Q: The target is a DUF4375 domain-containing protein from Pseudomonadota: MAGLSEDDILRRPLADIERMLPDEHPTAYYLYAARLFQEGRKDDSVFWFYAGQLRYRFYLSANPGLPPDGDPAVMSSLNATIGQTINEYAGGDVQLWSGSIDRALAWDAATDNGFTSKTAHNKQWNEVRTGLSQLRDMITSQADQIRAQRAKAGMPNR

The starting binder is a nanobody: DVQLVESGGGLVQAGGSLRLSCAASGFTSGLYLLYWGRQAPGKGREWVSGIILDFGFIAYASSVKGRFTISRDNAKNTLYLQMNNLKPEDTALYYCARIDLRYANDESHYWGQGTQVTVSS

Co-folded model of the target and the binder:
Amino acid sequence: MAGLSEDDILRRPLADIERMLPDEHPTAYYLYAARLFQEGRKDDSVFWFYAGQLRYRFYLSANPGLPPDGDPAVMSSLNATIGQTINEYAGGDVQLWSGSIDRALAWDAATDNGFTSKTAHNKQWNEVRTGLSQLRDMITSQADQIRAQRAKAGMPNR
Amino acid sequence: DVQLVESGGGLVQAGGSLRLSCAASGFTSGLYLLYWGRQAPGKGREWVSGIILDFGFIAYASSVKGRFTISRDNAKNTLYLQMNNLKPEDTALYYCARIDLRYANDESHYWGQGTQVTVSS
């Protein structure tokens, strides 16, 4: 499996990166989402963040013996750091937020996974997808509360 | 060899301030996620604050947001955590960590040994 370098993700045309991502370690999705956000393509950033999170969770679920201070800790740190900024943006438009998760689920179903085999780990694949679907449902069901909490906190609602 | 050395811990009264430092050596140029974590007695590790300078991303755990500030002195290759309005529940061993994001499938996560912060009432 050939990897996208850090420099590739920061520099190559967007379509090229997107074509290569399905074969990459899920960290690459997080870096790509960060680039998109920096470049002002924030809606696409939300989508790629959740696609990467889904595939990272799948990877970890399929590999439960990984050292806790390795890739599991890397995902936690990426979620905590990149995810905070992206989710603060996404929460300002609950339709965009839930729609981006739906897009990620649809894309994942339609796109092979060259890093973690869906057929070899079908149970884990279905479990992580169910988890993300439950998050989407929670966001949709709590849209008014999310908007109210953000207004109370002085955060933008779009 | 990558080394991370924390300093600046100590005993402080509630409401007080401390500034933690994390001196890093063995860095090459690259994309790094740097963060502070903490572990209170008898508890698991808790992520506190992190930074990815190349993208300008900074984040805080909800329990410290508005009180703690993460920063980095690029010239000294040093990560800081300014801790204000300290509370007894902030008592913990504070450690810094670095993740090299260039090769996520390699062992790329380094930890310091930590510096003790004790907040008295």
């Amino acid at each position: 499996m050939a990897g996208l370098s850090e420099d590739d993700i920061l520099r190559r045309p967007l379509a090229d990166i997107e074509r290569m991502l399905p074969d990459e370690h899920p960290t690459a999705y997080y870096l790509y989402a960060a680039r998109l956000f920096q470049e002002g393509r924030k809606d696409d950033s939300v989508f790629w963040f959740y696609a990467g999170q889904l595939r990272y969770r799948f990877y970890l679920s399929a590999n439960p013996g990984l050292p806790p201070d390795g890739d599991p800790a890397v995902m936690s740190s990426l979620n905590a750091t990149i995810g905070q900024t992206i989710n603060e943006y996404a929460g300002g438009d609950v339709q965009l937020w839930s729609g981006s998760i739906d897009r990620a689920l649809a894309w994942d179903a339609a796109t092979d996974n060259g890093f973690t085999s869906k057929t070899a780990h079908n149970k884990q694949w279905n479990e992580v997808r169910t988890g993300l679907s439950q998050l989407r449902d929670m966001i949709t069901s709590q849209a008014d509360q999310i908007r109210a909490q953000r207004a109370k906190a002085g955060m933008p609602n779009r | 060899d990558v080394q991370l050395v924390e300093s600046g811990g100590g005993l402080v009264q509630a409401g007080g301030s401390l500034r933690l430092s994390c001196a890093a050596s063995g860095f090459t140029s690259g994309l790094y996620l740097l963060y502070w974590g903490r572990q209170a007695p008898g508890k698991g590790r808790e992520w506190v604050s992190g930074i990815i300078l190349d993208f300008g991303f900074i984040a805080y755990a909800s329990s410290v947001k508005g009180r703690f500030t993460i920063s980095r002195d690029n010239a000294k290759n040093t990560l800081y955590l300014q801790m204000n309005n300290l509370k007894p529940e902030d008592t913990a061993l504070y450690y810094c960590a670095r993740i090299d994001l260039r090769y996520a499938n390699d062992e790329s996560h380094y930890w310091g040994q930590g510096t003790q912060v004790t907040v008295s009432s």

Where do they meet?

A: Mostly on the target's helices. Numbering sequentially along each chain, with no antibody scheme, CDR1 lies against target Glu6, Leu31 and Ser77, CDR2 against Ala34, Thr81 and Ile82, and CDR3 against His25 and Val74. These structures and all shifts in binding are computed, not measured.

Q: The first change is Phe55Tyr in CDR2, where phenylalanine rests on target Leu10, Ala34 and Gln38. Is this variant a weaker or stronger partner?

A: Weaker, the prediction says, and no reliable pose emerges. The added hydroxyl may be hard to accommodate on a largely nonpolar patch. The starting design remains the incumbent, the best so far.

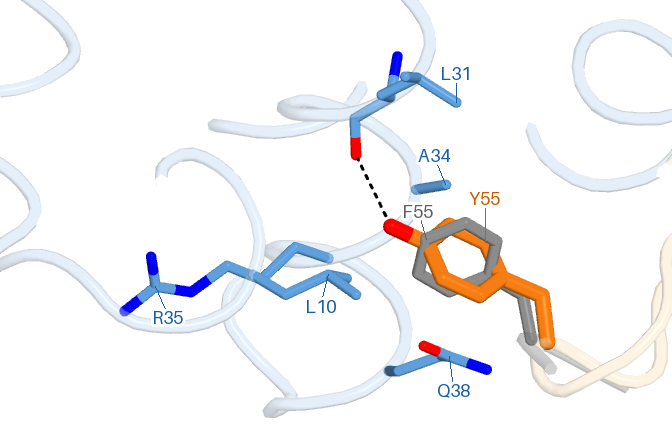
Phe55Tyr, with the old side chain gray, the new one orange, and target Leu10, Leu31, Ala34, Arg35 and Gln38 blue. Throughout, dashed lines are the polar contacts of just the one model drawn; a bond that most other predictions lack is treated as absent in the text.

Q: Glu107 in CDR3 has no consistent contact with the target. After Glu107Pro, does the binder attach better?

A: Yes, far better in the model, and this becomes the incumbent. Proline meets target Val74. Binder Arg102 and Ala104 gain backbone-to-backbone hydrogen bonds with target Glu6 and Leu4, respectively, and Ala104 trades target His25 for Ala28. Proline probably stiffens the loop in a shape that suits this pairing.

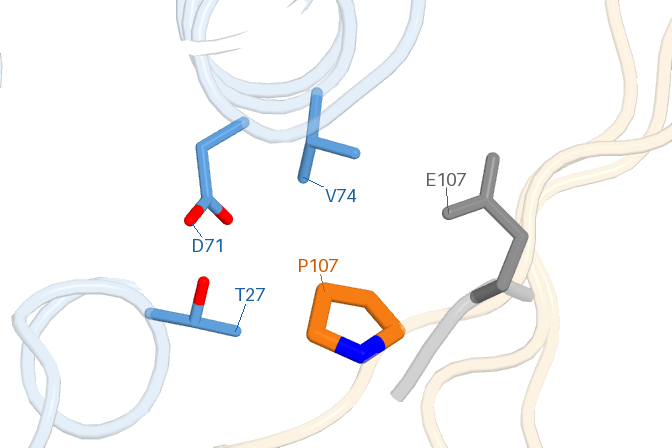
Glu107Pro near target Thr27, Asp71 and Val74, with the old binder laid onto the new pose.

Q: Nearby, binder Asn105 touches target Gly3 and His25. Would Asn105Thr be a gain or a loss for binding?

A: A predicted loss. Threonine keeps His25 but lets go of Gly3, perhaps because its branched side chain lacks the reach of asparagine's amide.

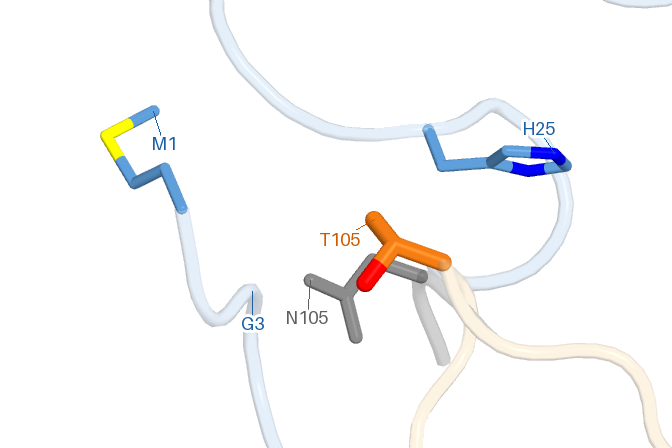
Asn105Thr beside target Met1, Gly3 and His25.

Q: Pro107Ile replaces the binder's new proline against target Val74. Does that make a weaker or stronger partner?

A: Weaker, as modelled, so proline stays. Isoleucine touches target Val74 and also Thr27, but binder Leu33 and Leu101 both lose target Leu78. This suggests that proline's constraint on the backbone matters more than extra nonpolar surface.

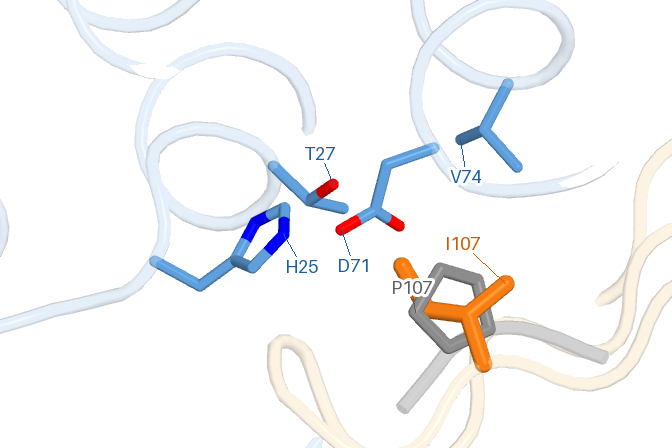
Pro107Ile with target His25, Thr27, Asp71 and Val74.

Q: Gly50 in CDR2 only grazes target Thr81. Does the binder attach better with Gly50His?

A: No, it is predicted to attach far less well, and its placement becomes uncertain. Glycine has no side chain, and there may be no room for a ring so near the target helix.

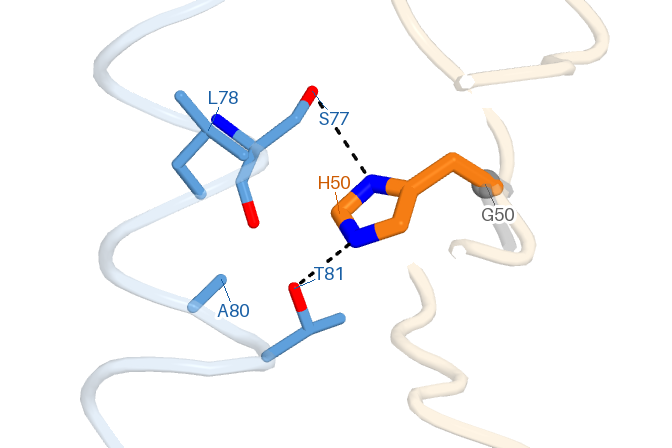
Gly50His near target Ser77, Leu78, Ala80 and Thr81, with the old binder laid onto the new pose.

Q: Also in CDR2, Phe57 contacts target Ala34, Phe37, Ile82 and Thr85. Would Phe57Ile be a gain or a loss?

A: A large computed gain, carried forward alongside Pro107. Isoleucine settles on target Thr81 and Ile82, while binder Leu33 loses target Leu78 and binder Phe55 loses target Gln38. The contacts alone don't explain the gain, though a compact side chain may sit more comfortably against this helix.

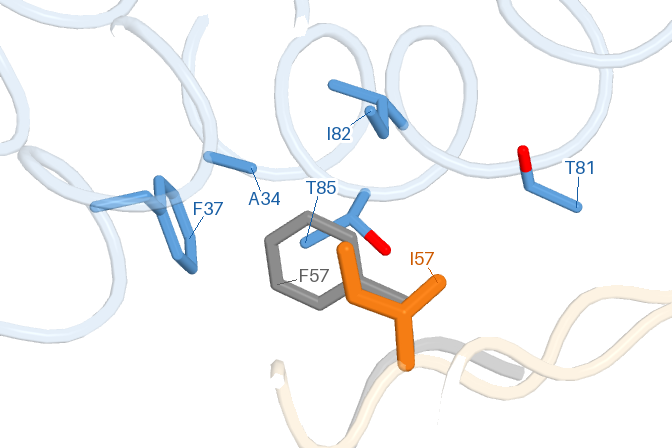
Phe57Ile among target Ala34, Phe37, Thr81, Ile82 and Thr85.

Q: The binder's Leu31, in CDR1, lies against target Glu6 and Leu31, with a backbone hydrogen bond to Glu6. Is the Leu31Val variant weaker or stronger?

A: Far weaker, by prediction. Valine still touches Glu6 but loses the hydrogen bond and the target's Leu31, although binder Leu33 regains target Leu78. A shorter side chain that branches next to the backbone probably seats this loop poorly.

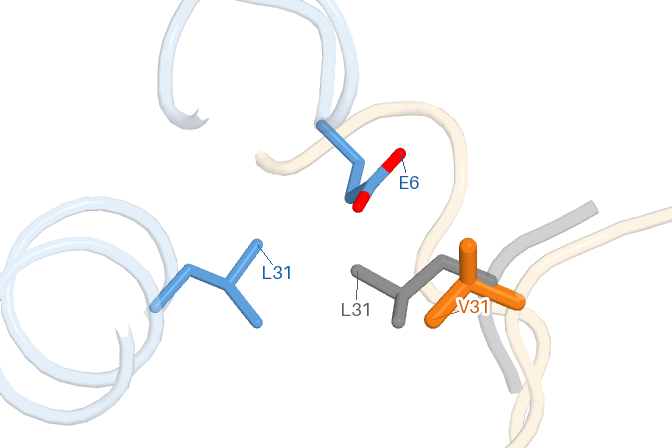
Binder change Leu31Val beside target Glu6 and Leu31.

Q: Leu101 in CDR3 bridges target Leu31 and Leu78. Does Leu101Ile improve attachment?

A: No, modelled attachment is much poorer. Isoleucine retains only target Leu31. The two side chains are isomers, so shape is the likely cause: branching earlier seems to leave Leu78 out of reach.

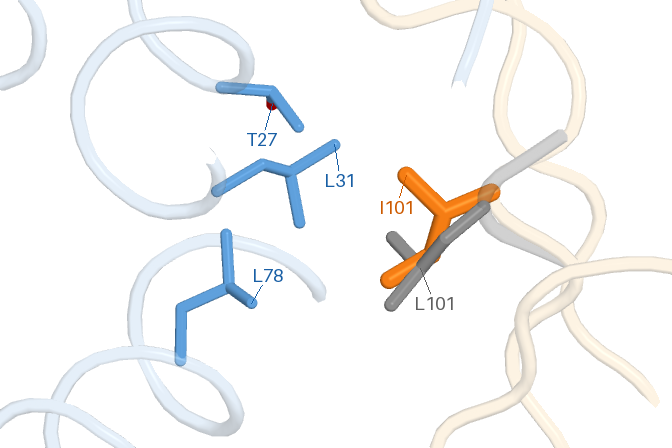
Leu101Ile with target Thr27, Leu31 and Leu78.

Q: Leu33 in CDR1 now leans on target Ser77 and Thr81. Is Leu33Gly a gain or a loss?

A: A large loss is expected. Glycine makes no lasting contact, binder Ile52 loses target Ile82, and binder Leu101 loses target Leu78. The leucine apparently supports its neighbours as well as covering the helix.

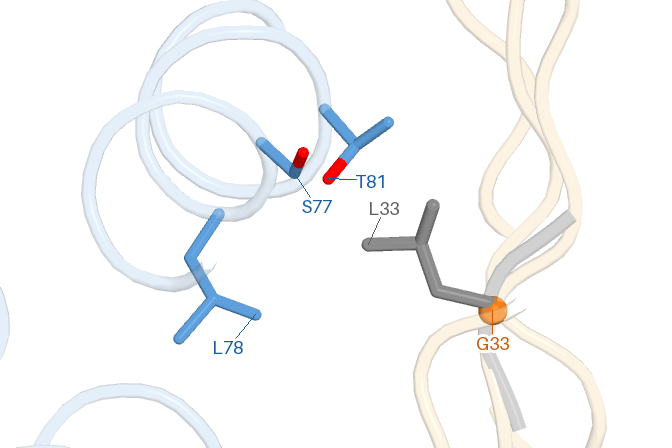
Leu33Gly opposite target Ser77, Leu78 and Thr81.

Q: Binder Ile57 sits on target Thr81 and Ile82. Does Ile57Trp give a weaker or stronger partner?

A: A far weaker one in the model, with no dependable bound arrangement. Since phenylalanine also ranks below isoleucine, bulky aromatic rings probably crowd this spot.

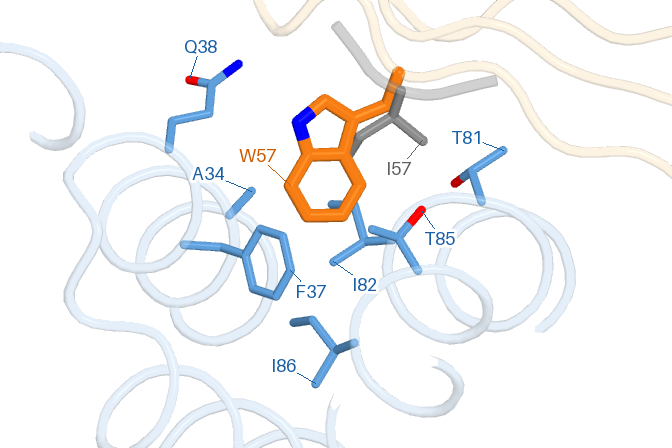
Ile57Trp with target residues including Ala34, Phe37, Thr81 and Ile82.

Q: Back at binder Leu101, between target Leu31 and Leu78, does the binder attach better after Leu101Phe?

A: Yes, it is predicted to, and Phe101 joins Ile57 and Pro107 in the incumbent. The ring keeps both leucines and adds target Thr27, plausibly filling the space between helices more fully. CDR1 adjusts too: Ser29 and the Gly30 backbone hydrogen-bond to target Glu6, and binder Leu31 trades target Leu31 for Ile9. Binder Asp54 no longer sits near the like charge of Glu6, though binder Ala104 loses Thr27.

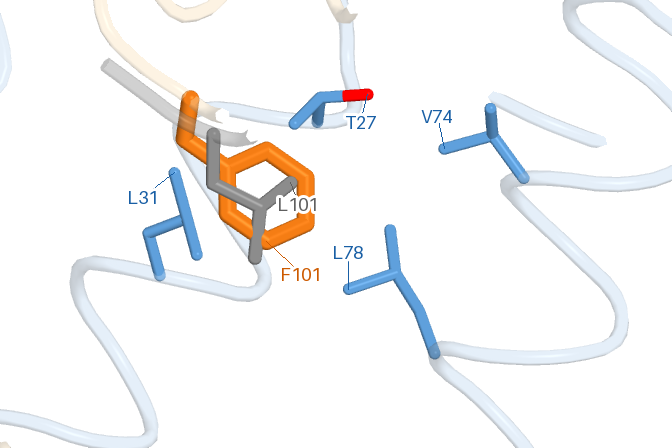
Leu101Phe among target Thr27, Leu31, Val74 and Leu78.

Q: Would Gly50Ile, where the binder's glycine skims target Thr81, be a gain or a loss?

A: A heavy predicted loss, and the binder cannot be placed with confidence. A nonpolar side chain fares as histidine does, which points to lack of space more than polarity.

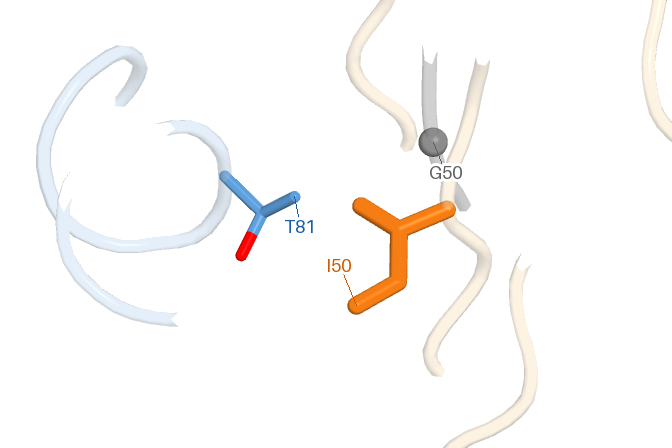
Gly50Ile next to target Thr81.

Q: Ala104 in CDR3 touches target Ala28 and pairs its backbone with target Leu4. Is the Ala104Asn variant weaker or stronger?

A: Much weaker, as computed. Asparagine loses both interactions and merely brushes target Gly3, Leu4, Glu24 and His25. Binder Ser29 and Gly30 lose their bonds to target Glu6, and binder Leu31 slips from target Ile9 back to target Leu31. Close backbone pairing probably needs a small side chain here.

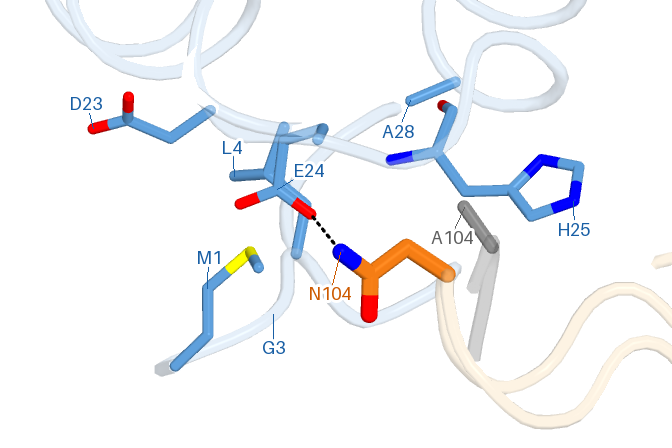
Ala104Asn with target residues including Gly3, Leu4, His25 and Ala28.

Q: Ile99 in CDR3 presses against target Val74. Does attachment improve with Ile99Gln?

A: No, predicted attachment falls sharply. Glutamine hydrogen-bonds to target Ser77 instead, and binder Leu31, Arg102 and Tyr103 pick up target Leu10, His25 and Leu4, respectively. However, CDR1 loses target Ile9 and the bonds from Ser29 and Gly30 to target Glu6. A polar bond seems a poor substitute for the nonpolar fit at Val74.

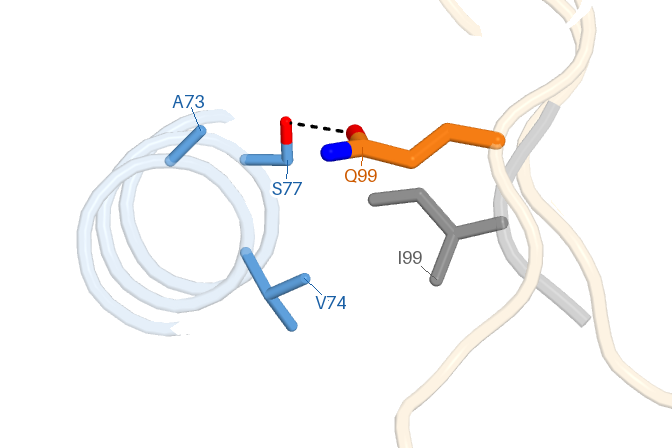
Ile99Gln beside target Ala73, Val74 and Ser77.

Q: And Ile99Ala, trimming that same side chain over target Val74: a gain or a loss?

A: A loss in the model, though smaller than with glutamine. Alanine hardly reaches Val74, while binder His109 now touches it and binder Leu33 gains target Leu78. Those contacts may partly make up for the missing bulk.

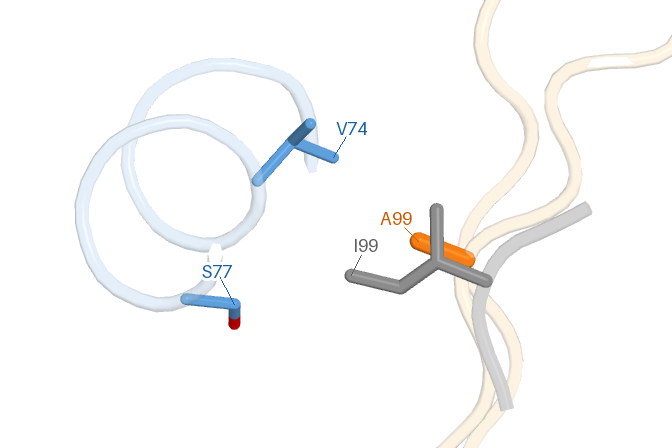
Ile99Ala beside target Val74 and Ser77.

Q: Ala59 in CDR2 meets target Thr81 and Gln84. Is the Ala59Gln variant a weaker or stronger partner?

A: Apparently neither, going by the prediction, so the incumbent stands. Glutamine keeps both contacts and adds hydrogen bonds to target Gln84, Thr85 and Glu88. These may only repay the cost of taking polar groups out of water.

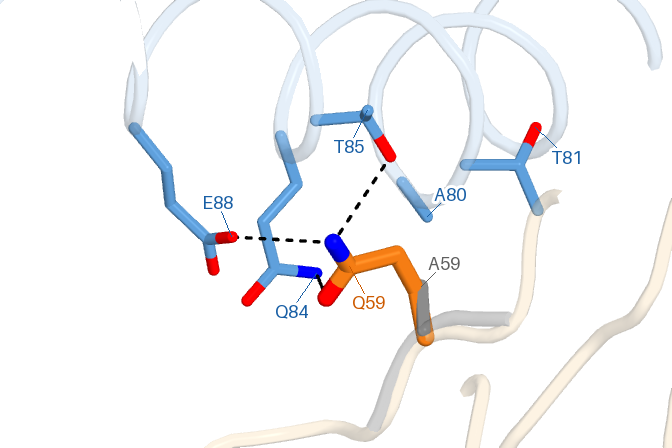
Ala59Gln with target Ala80, Thr81, Gln84, Thr85 and Glu88.

Q: Binder Gly50 still has only a glancing contact with target Thr81. Does the binder attach better after Gly50Pro?

A: No, it is expected to attach far less well, and no trustworthy pose results. Like histidine and isoleucine, proline adds bulk where there seems to be no room, and it may also distort the backbone.

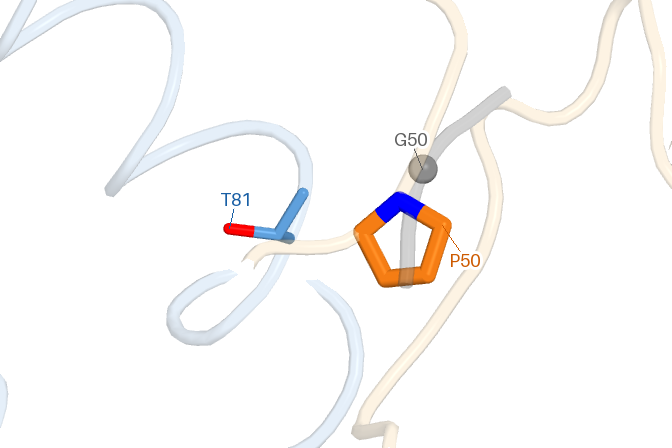
Gly50Pro next to target Thr81.

Q: Which design is best overall?

A: The one combining Phe57Ile, Leu101Phe and Glu107Pro. It ranks far above the start in predicted binding, and its interface is modelled with confidence.

Its sequence is: DVQLVESGGGLVQAGGSLRLSCAASGFTSGLYLLYWGRQAPGKGREWVSGIILDFGIIAYASSVKGRFTISRDNAKNTLYLQMNNLKPEDTALYYCARIDFRYANDPSHYWGQGTQVTVSS

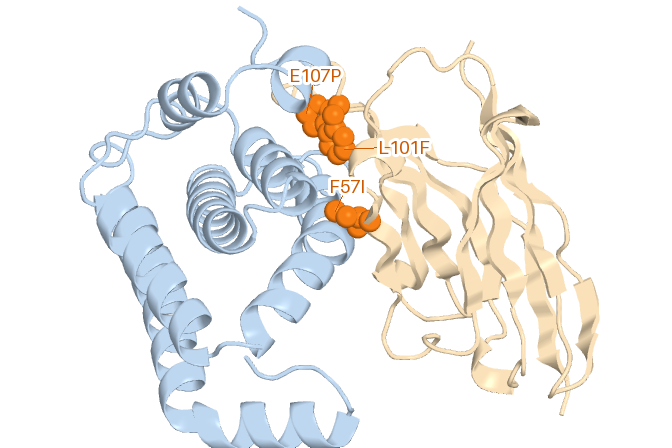
The final complex, with the target pale blue, the binder pale orange, and side chains that differ from the start as orange spheres.

Q: What does this target want from a binder?

A: The predictions favor well-shaped nonpolar side chains against its helices. In CDR3, that means Phe101 spanning target Thr27, Leu31 and Leu78, with Ile99 and a rigid Pro107 over target Val74. In CDR2, it means Phe55 on target Leu10 and Ala34, and a compact Ile57 on target Thr81 and Ile82. In CDR1, they favor leucine at 31 and 33. Near the target's N-terminus, they prefer a small binder Ala104, compatible with backbone pairing, and Asn105 reaching target Gly3.

They disfavor adding bulk at binder position 50, aromatic rings at 57, a hydroxyl on the ring at 55, early branching at 31 or 101, and a small or polar residue at 99. Extra hydrogen bonds alone, as at 59, need not improve predicted binding.